# Binder interface review: a DUF4433 domain-containing protein from Eubacteriales

The site on this DUF4433 domain-containing protein combines two kinds of chemistry. Its strands present nonpolar side chains, while the neighbouring helices and loops carry acids, bases and amides. A binder has to cover the nonpolar surface without stranding the polar groups around it. Nothing here is measured: every structure and outcome is a prediction.

Target sequence: MTGIEDVKSQKILYHLTKFENLDSILKFGLLPRNVLLKQDKIFNDIADPNIISKRAGLANYVPFHFHPYSAFDMAVKSKHDGQTMIYICIKREYAKNNGFYVLPRHPLSDENIQLFNYDDGFNKIDWDTMKTKNRTDNYAKEVKMAECLTKTRIPANCFACIFVPSEEIKNEVEKKLKQNGIYPPFAVLVQKKWFNISGR

Starting binder, a 75-residue minibinder: DDDDDDDDETYFKIVHAFLNGDARAIKKNFRKFRSFDPSQIRALLNLLKTLPPEDMTDEEKEKLKKKLERRLKRQ

At the outset, binder helix 1 lies over target Ile4, Ile12, Phe163, Leu189 and Trp194, and helix 3 runs past target Lys170 and Ala187. Binder Asp37 sits near a like charge, target Glu167. Each round applies changes to the best design so far, called the reference, and is compared with it. Changes always refer to binder residues.

## Helix 1 and its neighbours

Round 1 is Asp5Glu+Tyr11Trp+Leu19Tyr. Asp5, in the opening loop, forms a salt bridge with target Lys193. On helix 1, Tyr11 grazes target Leu189 and Val190, and Leu19 rests against target Ile12, Cys161 and Phe163. By the model, the variant is far less likely to bind. It has no reliable placement on the target. The larger side chains may crowd the interface, but their effects cannot be separated.

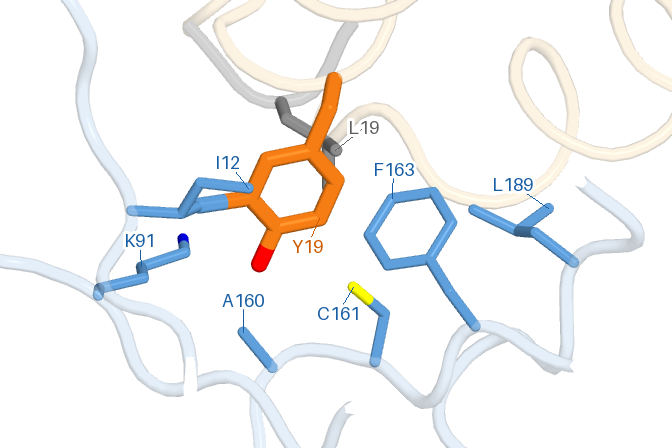
Leu19Tyr near target Ile12, Cys161 and Phe163, with the old side chain in gray, the new one in orange and target residues in blue. Only one of the repeated predictions is pictured each time, with dashes for its possible hydrogen bonds; only those that persist from model to model count as bonds in the text.

Round 2 makes Tyr11Phe, removing the hydroxyl from the ring that skims target Leu189 and Val190. Predicted likelihood of binding falls sharply, and the binder's position becomes uncertain. Such light contacts do not explain so large an effect.

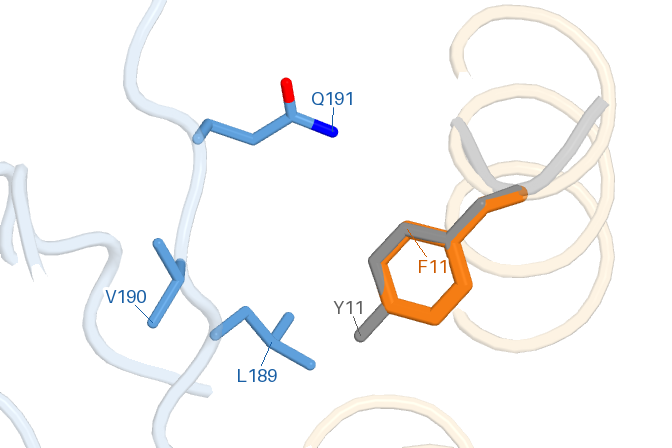
Tyr11Phe, with the variant laid onto the earlier pose, beside target Leu189, Val190 and Gln191.

Round 3 tests Asn20Thr on helix 1. Asn20 lies against target Gln10 and Lys11, hydrogen bonding to Gln10 and to the Lys11 backbone. The model finds this design much less likely to bind and cannot dock it with confidence. Threonine is shorter and lacks the amide, so it probably gives up an anchor that this design cannot spare.

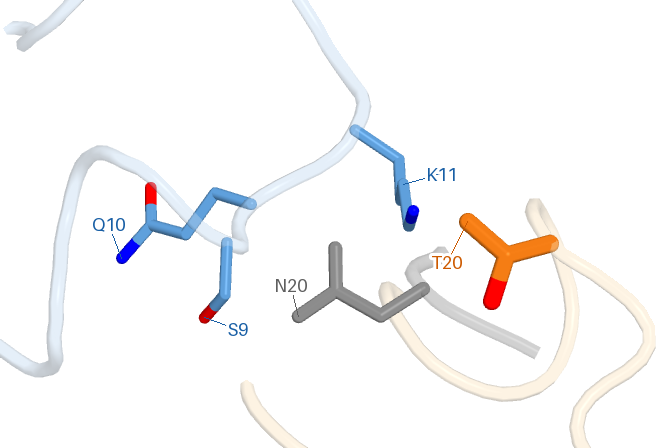
Asn20Thr beside target Ser9, Gln10 and Lys11.

Round 4 combines Asp5Gln+Phe12Lys+Ser39Gln. Asp5 pairs with target Lys193, and Phe12, on helix 1, nestles among target Gly3, Ile4, Gln191 and Trp194. Ser39, on helix 3, hydrogen bonds to target Glu167 and Lys170. Binding becomes far less likely in the model, with no dependable pose. Neutralising the acid, replacing a packed ring with a charge and lengthening the serine could each contribute.

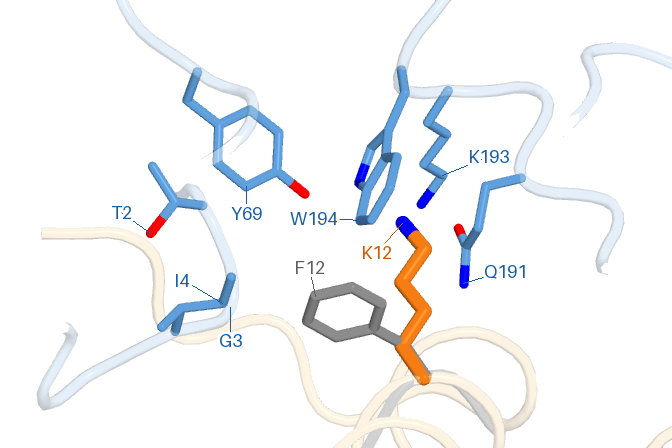
Phe12Lys, with the variant laid onto the earlier pose, near target Gly3, Ile4, Gln191 and Trp194.

Round 5 brings Tyr11Trp+Asn20Asp+Ser39Arg. Tyr11 brushes target Leu189 and Val190, Asn20 bonds to target Gln10 and Lys11, and Ser39 to target Glu167 and Lys170. This combination is predicted to be much less likely to bind. No arrangement is trustworthy enough to read. Aspartate lacks asparagine's hydrogen-bond donor, and arginine could repel Lys170, though neither change is isolated.

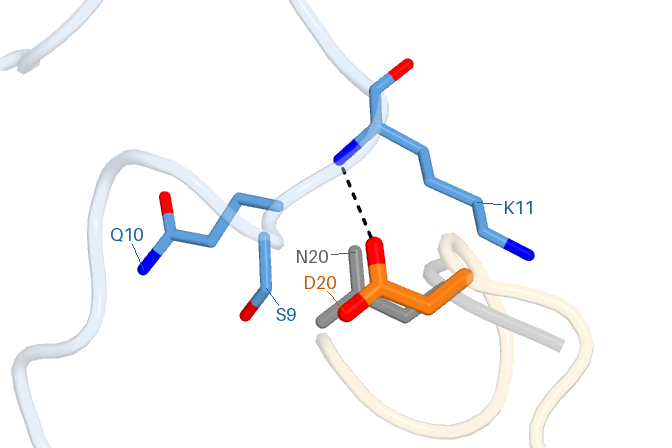
Asn20Asp next to target Ser9, Gln10 and Lys11.

## Ser39 and the aromatic positions

Round 6, Ser39Gly, removes the side chain of the residue that hydrogen bonds to target Glu167 and Lys170. The modelled chance of binding drops steeply. Gly39 keeps no lasting contact, and binder Phe12 and Leu19 lose target Gly3 and Phe163, respectively. The serine hydroxyl plausibly helps hold the whole binder in register, and glycine may also loosen the helix.

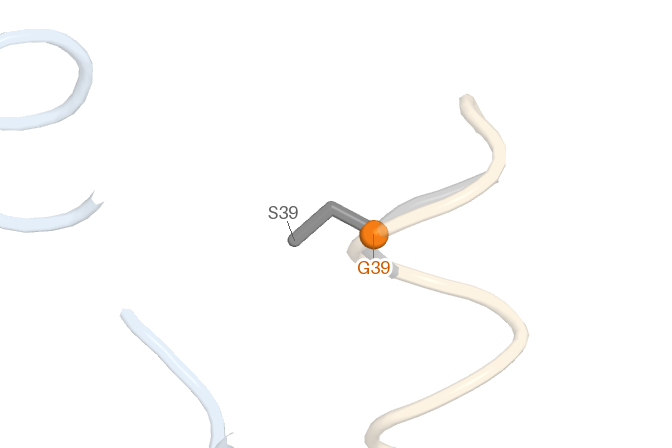
Ser39Gly, with the old binder laid onto the new pose and no target residue close enough to be drawn.

Round 7 is Phe12His, at the ring that sits among target Gly3, Ile4, Gln191 and Trp194. By the model, the design is less likely to bind. His12 lies against target Leu189 and Gln191 and hydrogen bonds to the latter, but the binder shifts. Its Tyr11 and Val15 gain packing on target Leu189 and Ala187, while Val15 and Leu19 both leave target Phe163, and binder Asp8 nears the like charge of target Glu167. The new hydrogen bond apparently does not repay these costs.

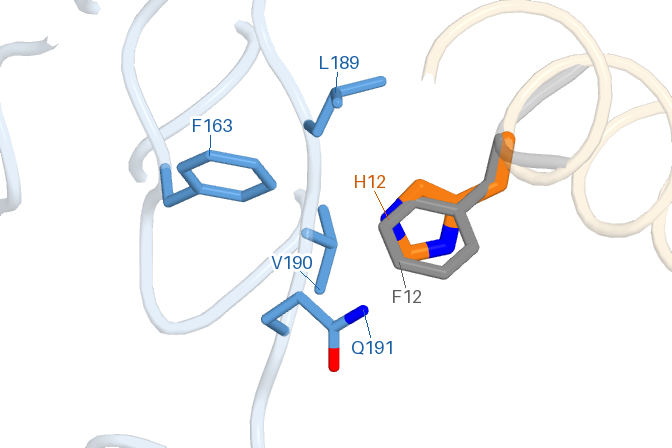
Phe12His, with the old binder laid onto the new pose, near target Phe163, Leu189 and Gln191.

Round 8 joins Asp5Glu+Tyr11Phe+Phe12Gln, altering the salt bridge to target Lys193, the glancing contact with target Leu189 and Val190, and the ring against target Ile4 and Trp194. The prediction is a design far less likely to bind, for which no clear pose emerges. Tyr11Phe does comparable harm alone, so this says little about the other changes.

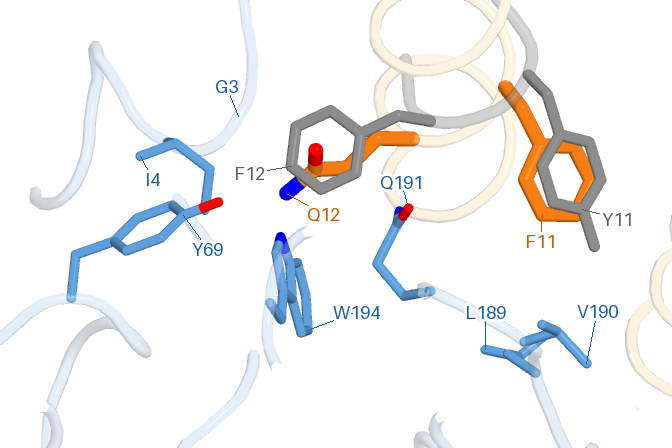
Phe12Gln and Tyr11Phe near target Ile4, Leu189, Gln191 and Trp194.

## Side chains facing the strands

Round 9 makes Val15Leu on helix 1, where the valine meets target Phe163 and Leu189. The model rates binding much less likely and leaves the placement unresolved. Both side chains are nonpolar, which points to shape: leucine may reach too far for the space over the strands.

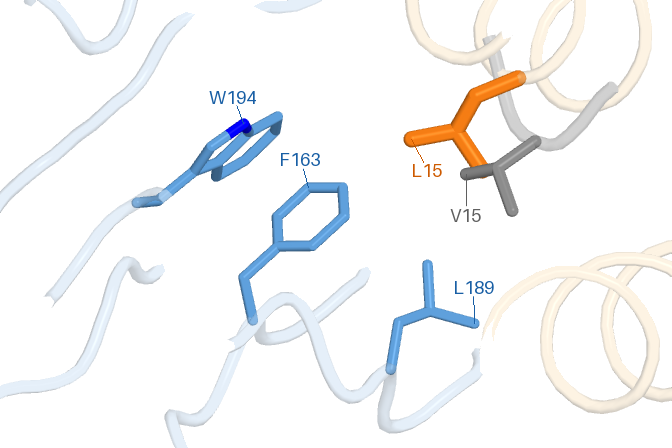
Val15Leu facing target Phe163, Leu189 and Trp194.

Round 10 tries Tyr11Gln, again at the light contact with target Leu189 and Val190. This variant is far less likely to bind, by the model. Gln11 still grazes Leu189, but the binder moves: its Phe12 leaves target Gly3 and Gln191, and its Val15 leaves target Phe163. New contacts, including a salt bridge from binder Asp37 to target Lys170, evidently do not compensate. Together with round 2, this suggests that tyrosine supports the starting pose in a way its contacts do not reveal.

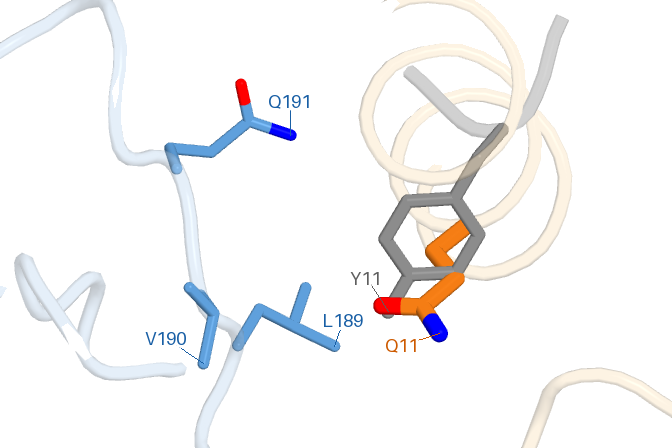
Tyr11Gln beside target Leu189, Val190 and Gln191.

Round 11 is Leu19Lys+Ala43Ile+Asn46Gly. Leu19 covers target Ile12, Cys161 and Phe163. On helix 3, Ala43 skims target Lys170, Ala187, Val188 and Leu189, and Asn46 just reaches target Ala187. Predicted binding is much less likely, and the binder finds no convincing position. A charge on the nonpolar patch is one suspect, alongside added bulk at 43 and a flexible glycine at 46.

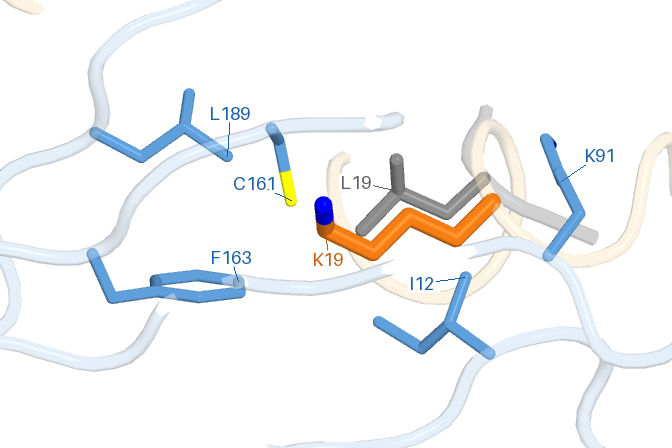
Leu19Lys, with the variant laid onto the earlier pose, near target Ile12, Lys91, Cys161 and Phe163.

Round 12 changes the same leucine alone, as Leu19Val, over target Ile12, Cys161 and Phe163. The model makes binding far less likely and offers no credible pose. Valine is probably too short to fill the patch and less suited to a helix, so being nonpolar seems insufficient here.

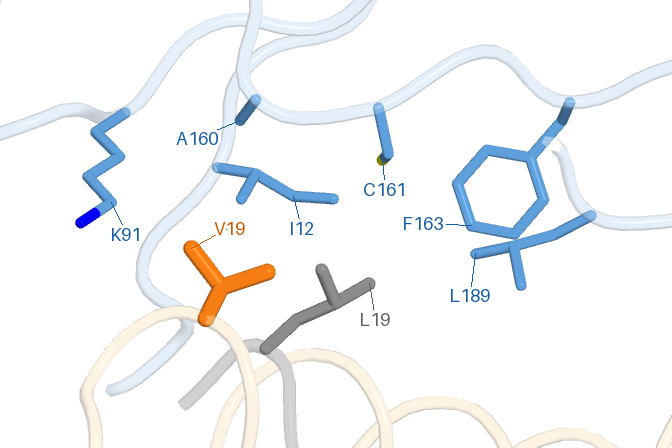
Leu19Val facing target Ile12, Cys161 and Phe163.

Round 13, Ala43Val, enlarges the residue that lightly touches target Lys170 and Ala187 to Leu189. The result is less likely to bind, according to the model. Val43 settles against Ala187, but the binder slides much as in round 7, with Val15 and Leu19 losing target Phe163 and Asp8 approaching target Glu167. The added bulk seems to displace the binder, suggesting little spare room.

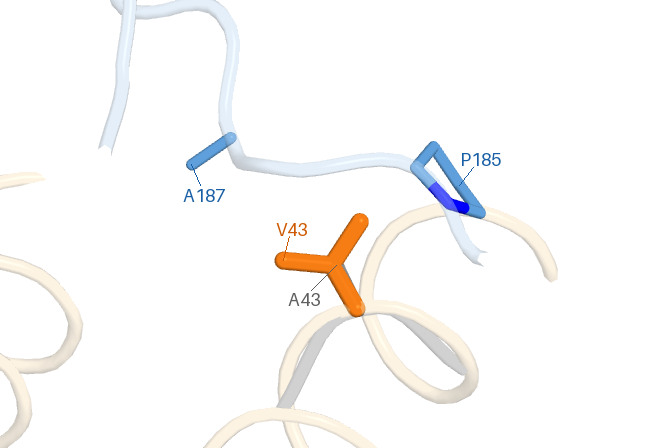
Ala43Val, with the old binder laid onto the new pose, beside target Pro185 and Ala187.

Round 14 combines Asp5Asn+Phe12Leu+Val15Pro. The original residues engage target Lys193, the Ile4 and Trp194 region, and Phe163 and Leu189, respectively. Modelled likelihood of binding declines greatly, and the docking is too uncertain to interpret. Proline could disrupt helix 1, although the lost charge and ring may matter too.

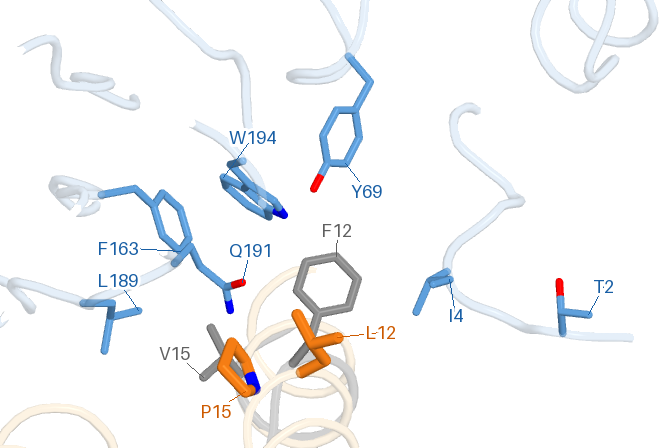
Phe12Leu and Val15Pro near target Ile4, Phe163, Leu189 and Trp194.

Round 15 is Phe12Met+Val15Lys+Ser39Asp. Phe12 leans on target Ile4 and Trp194, Val15 on target Phe163 and Leu189, and Ser39 bonds to target Glu167 and Lys170. Here the model sees a design much less likely to bind, without a settled pose. Lys15 would put a charge over nonpolar surface and Asp39 could repel Glu167, but no single cause can be assigned. The starting design is still the reference.

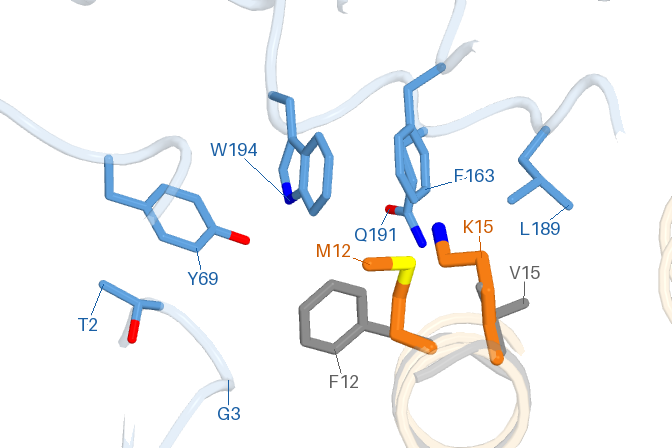
Phe12Met and Val15Lys, with the variant laid onto the earlier pose, near target Phe163, Leu189 and Trp194.

## Helix 3 and the rim of the site

Round 16 makes Asn46Arg, where asparagine only brushes target Ala187. By the model, this design is more likely to bind, and it becomes the reference. Arg46 forms a salt bridge with target Glu174 and lies along target Pro185 and Ala187, while binder Phe12 loses target Gly3. Arginine probably suits this rim because its long stem covers nonpolar surface while its charged tip reaches the acid.

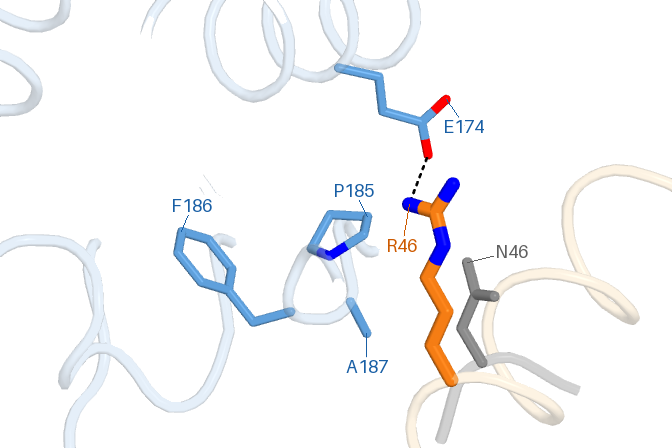
Asn46Arg near target Glu174, Pro185, Phe186 and Ala187.

Round 17 applies Asn20Thr to the reference carrying Arg46, again replacing the amide that bonds to target Gln10 and Lys11. Binding is predicted to be far less likely, and no reliable pose appears. Arg46 alone apparently cannot make up for that anchor. The reference keeps Asn20.

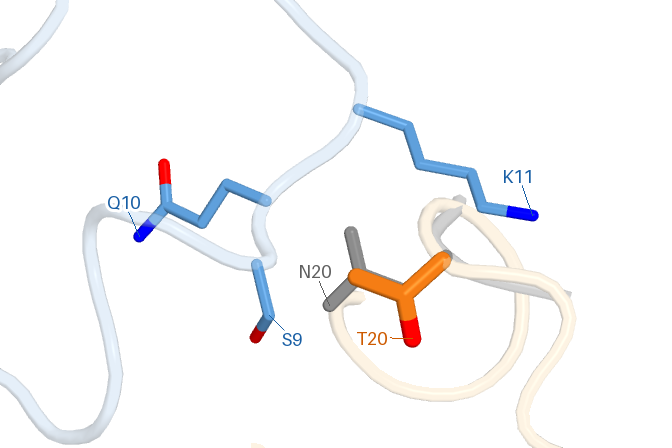
Asn20Thr in the Arg46 design, beside target Ser9, Gln10 and Lys11.

Round 18 is Asn20Thr+Lys49Arg+Thr50Ile. Asn20 bonds to target Gln10 and Lys11, while Lys49 and Thr50, on helix 3, have no persistent target contact. The model finds the variant far more likely to bind, and it becomes the reference. Arg49 rests on target Pro184 and hydrogen bonds to the Pro185 backbone. Ile50 covers target Ala160 and Phe186, and its backbone bonds to target Lys91. Thr20 only grazes target Ser9, Gln10 and Lys11.

The binder also shifts. Its Leu19 gains a backbone-to-backbone hydrogen bond with target Lys11, and Arg46 adds packing and a hydrogen bond to the backbone of target Phe186. Binder Phe12, Val15 and Leu19 lose target Trp194, Phe163 and Cys161, respectively. Since Asn20Thr alone is harmful on the same reference, the gain probably depends on the changes at 49 and 50, whose shares cannot be separated. A broader grip by helix 3 may make the Asn20 amide dispensable.

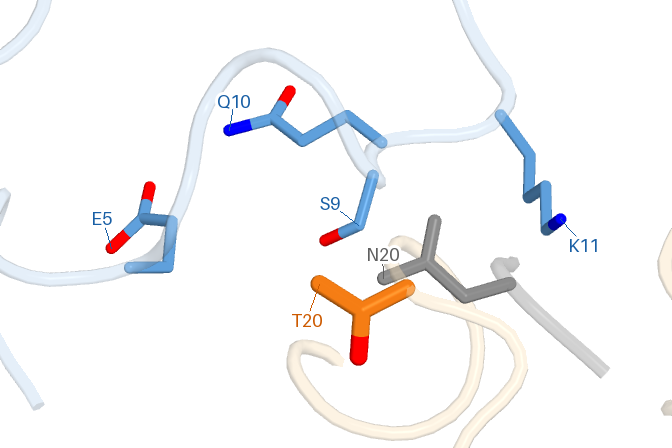
Asn20Thr near target Glu5, Ser9, Gln10 and Lys11.

## The interface as a whole

The best design is that of round 18, carrying Asn20Thr+Asn46Arg+Lys49Arg+Thr50Ile. It is predicted to be far more likely to bind than the start, with a confidently modelled interface.

Final binder: DDDDDDDDETYFKIVHAFLTGDARAIKKNFRKFRSFDPSQIRALLRLLRILPPEDMTDEEKEKLKKKLERRLKRQ

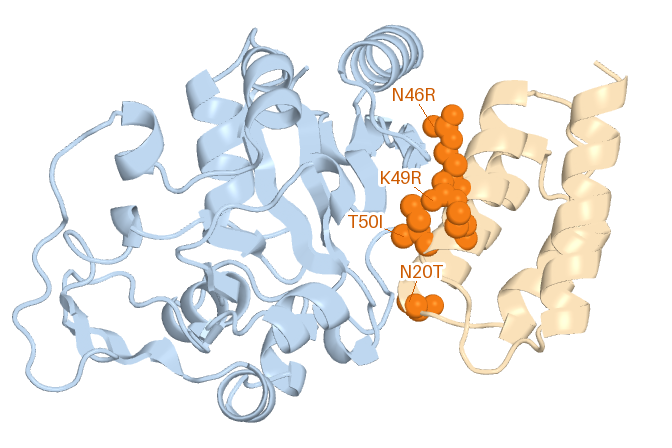
The whole final complex, with the target pale blue, the binder pale orange and side chains that differ from the start as orange spheres.

The predictions favor a helix 3 that follows the target from Pro184 to Ala187. Position 46 suits a long, positive side chain that also reaches target Glu174. Arg49 and nonpolar Ile50, tested only together, extend that coverage, while binder Leu47 packs against target Ala187 and Leu189, and Leu51 against target Ile12 and Lys91. A small hydroxyl at 39 holds target Lys170, and alanine is preferred to valine at 43.

On helix 1, the predictions favor compact valine at 15 over target Leu189, and leucine at 19 against target Ile12 and Phe163. Tyr11 and Phe12 are worth keeping on the evidence of the starting design, although neither is among the final confident contacts. They favor retaining Asn20 unless helix 3 has its extended grip. Avoid resizing the side chains at 15 and 19, glycine at 39 and, on the weaker evidence of combined changes, charges over the nonpolar strands or proline within helix 1.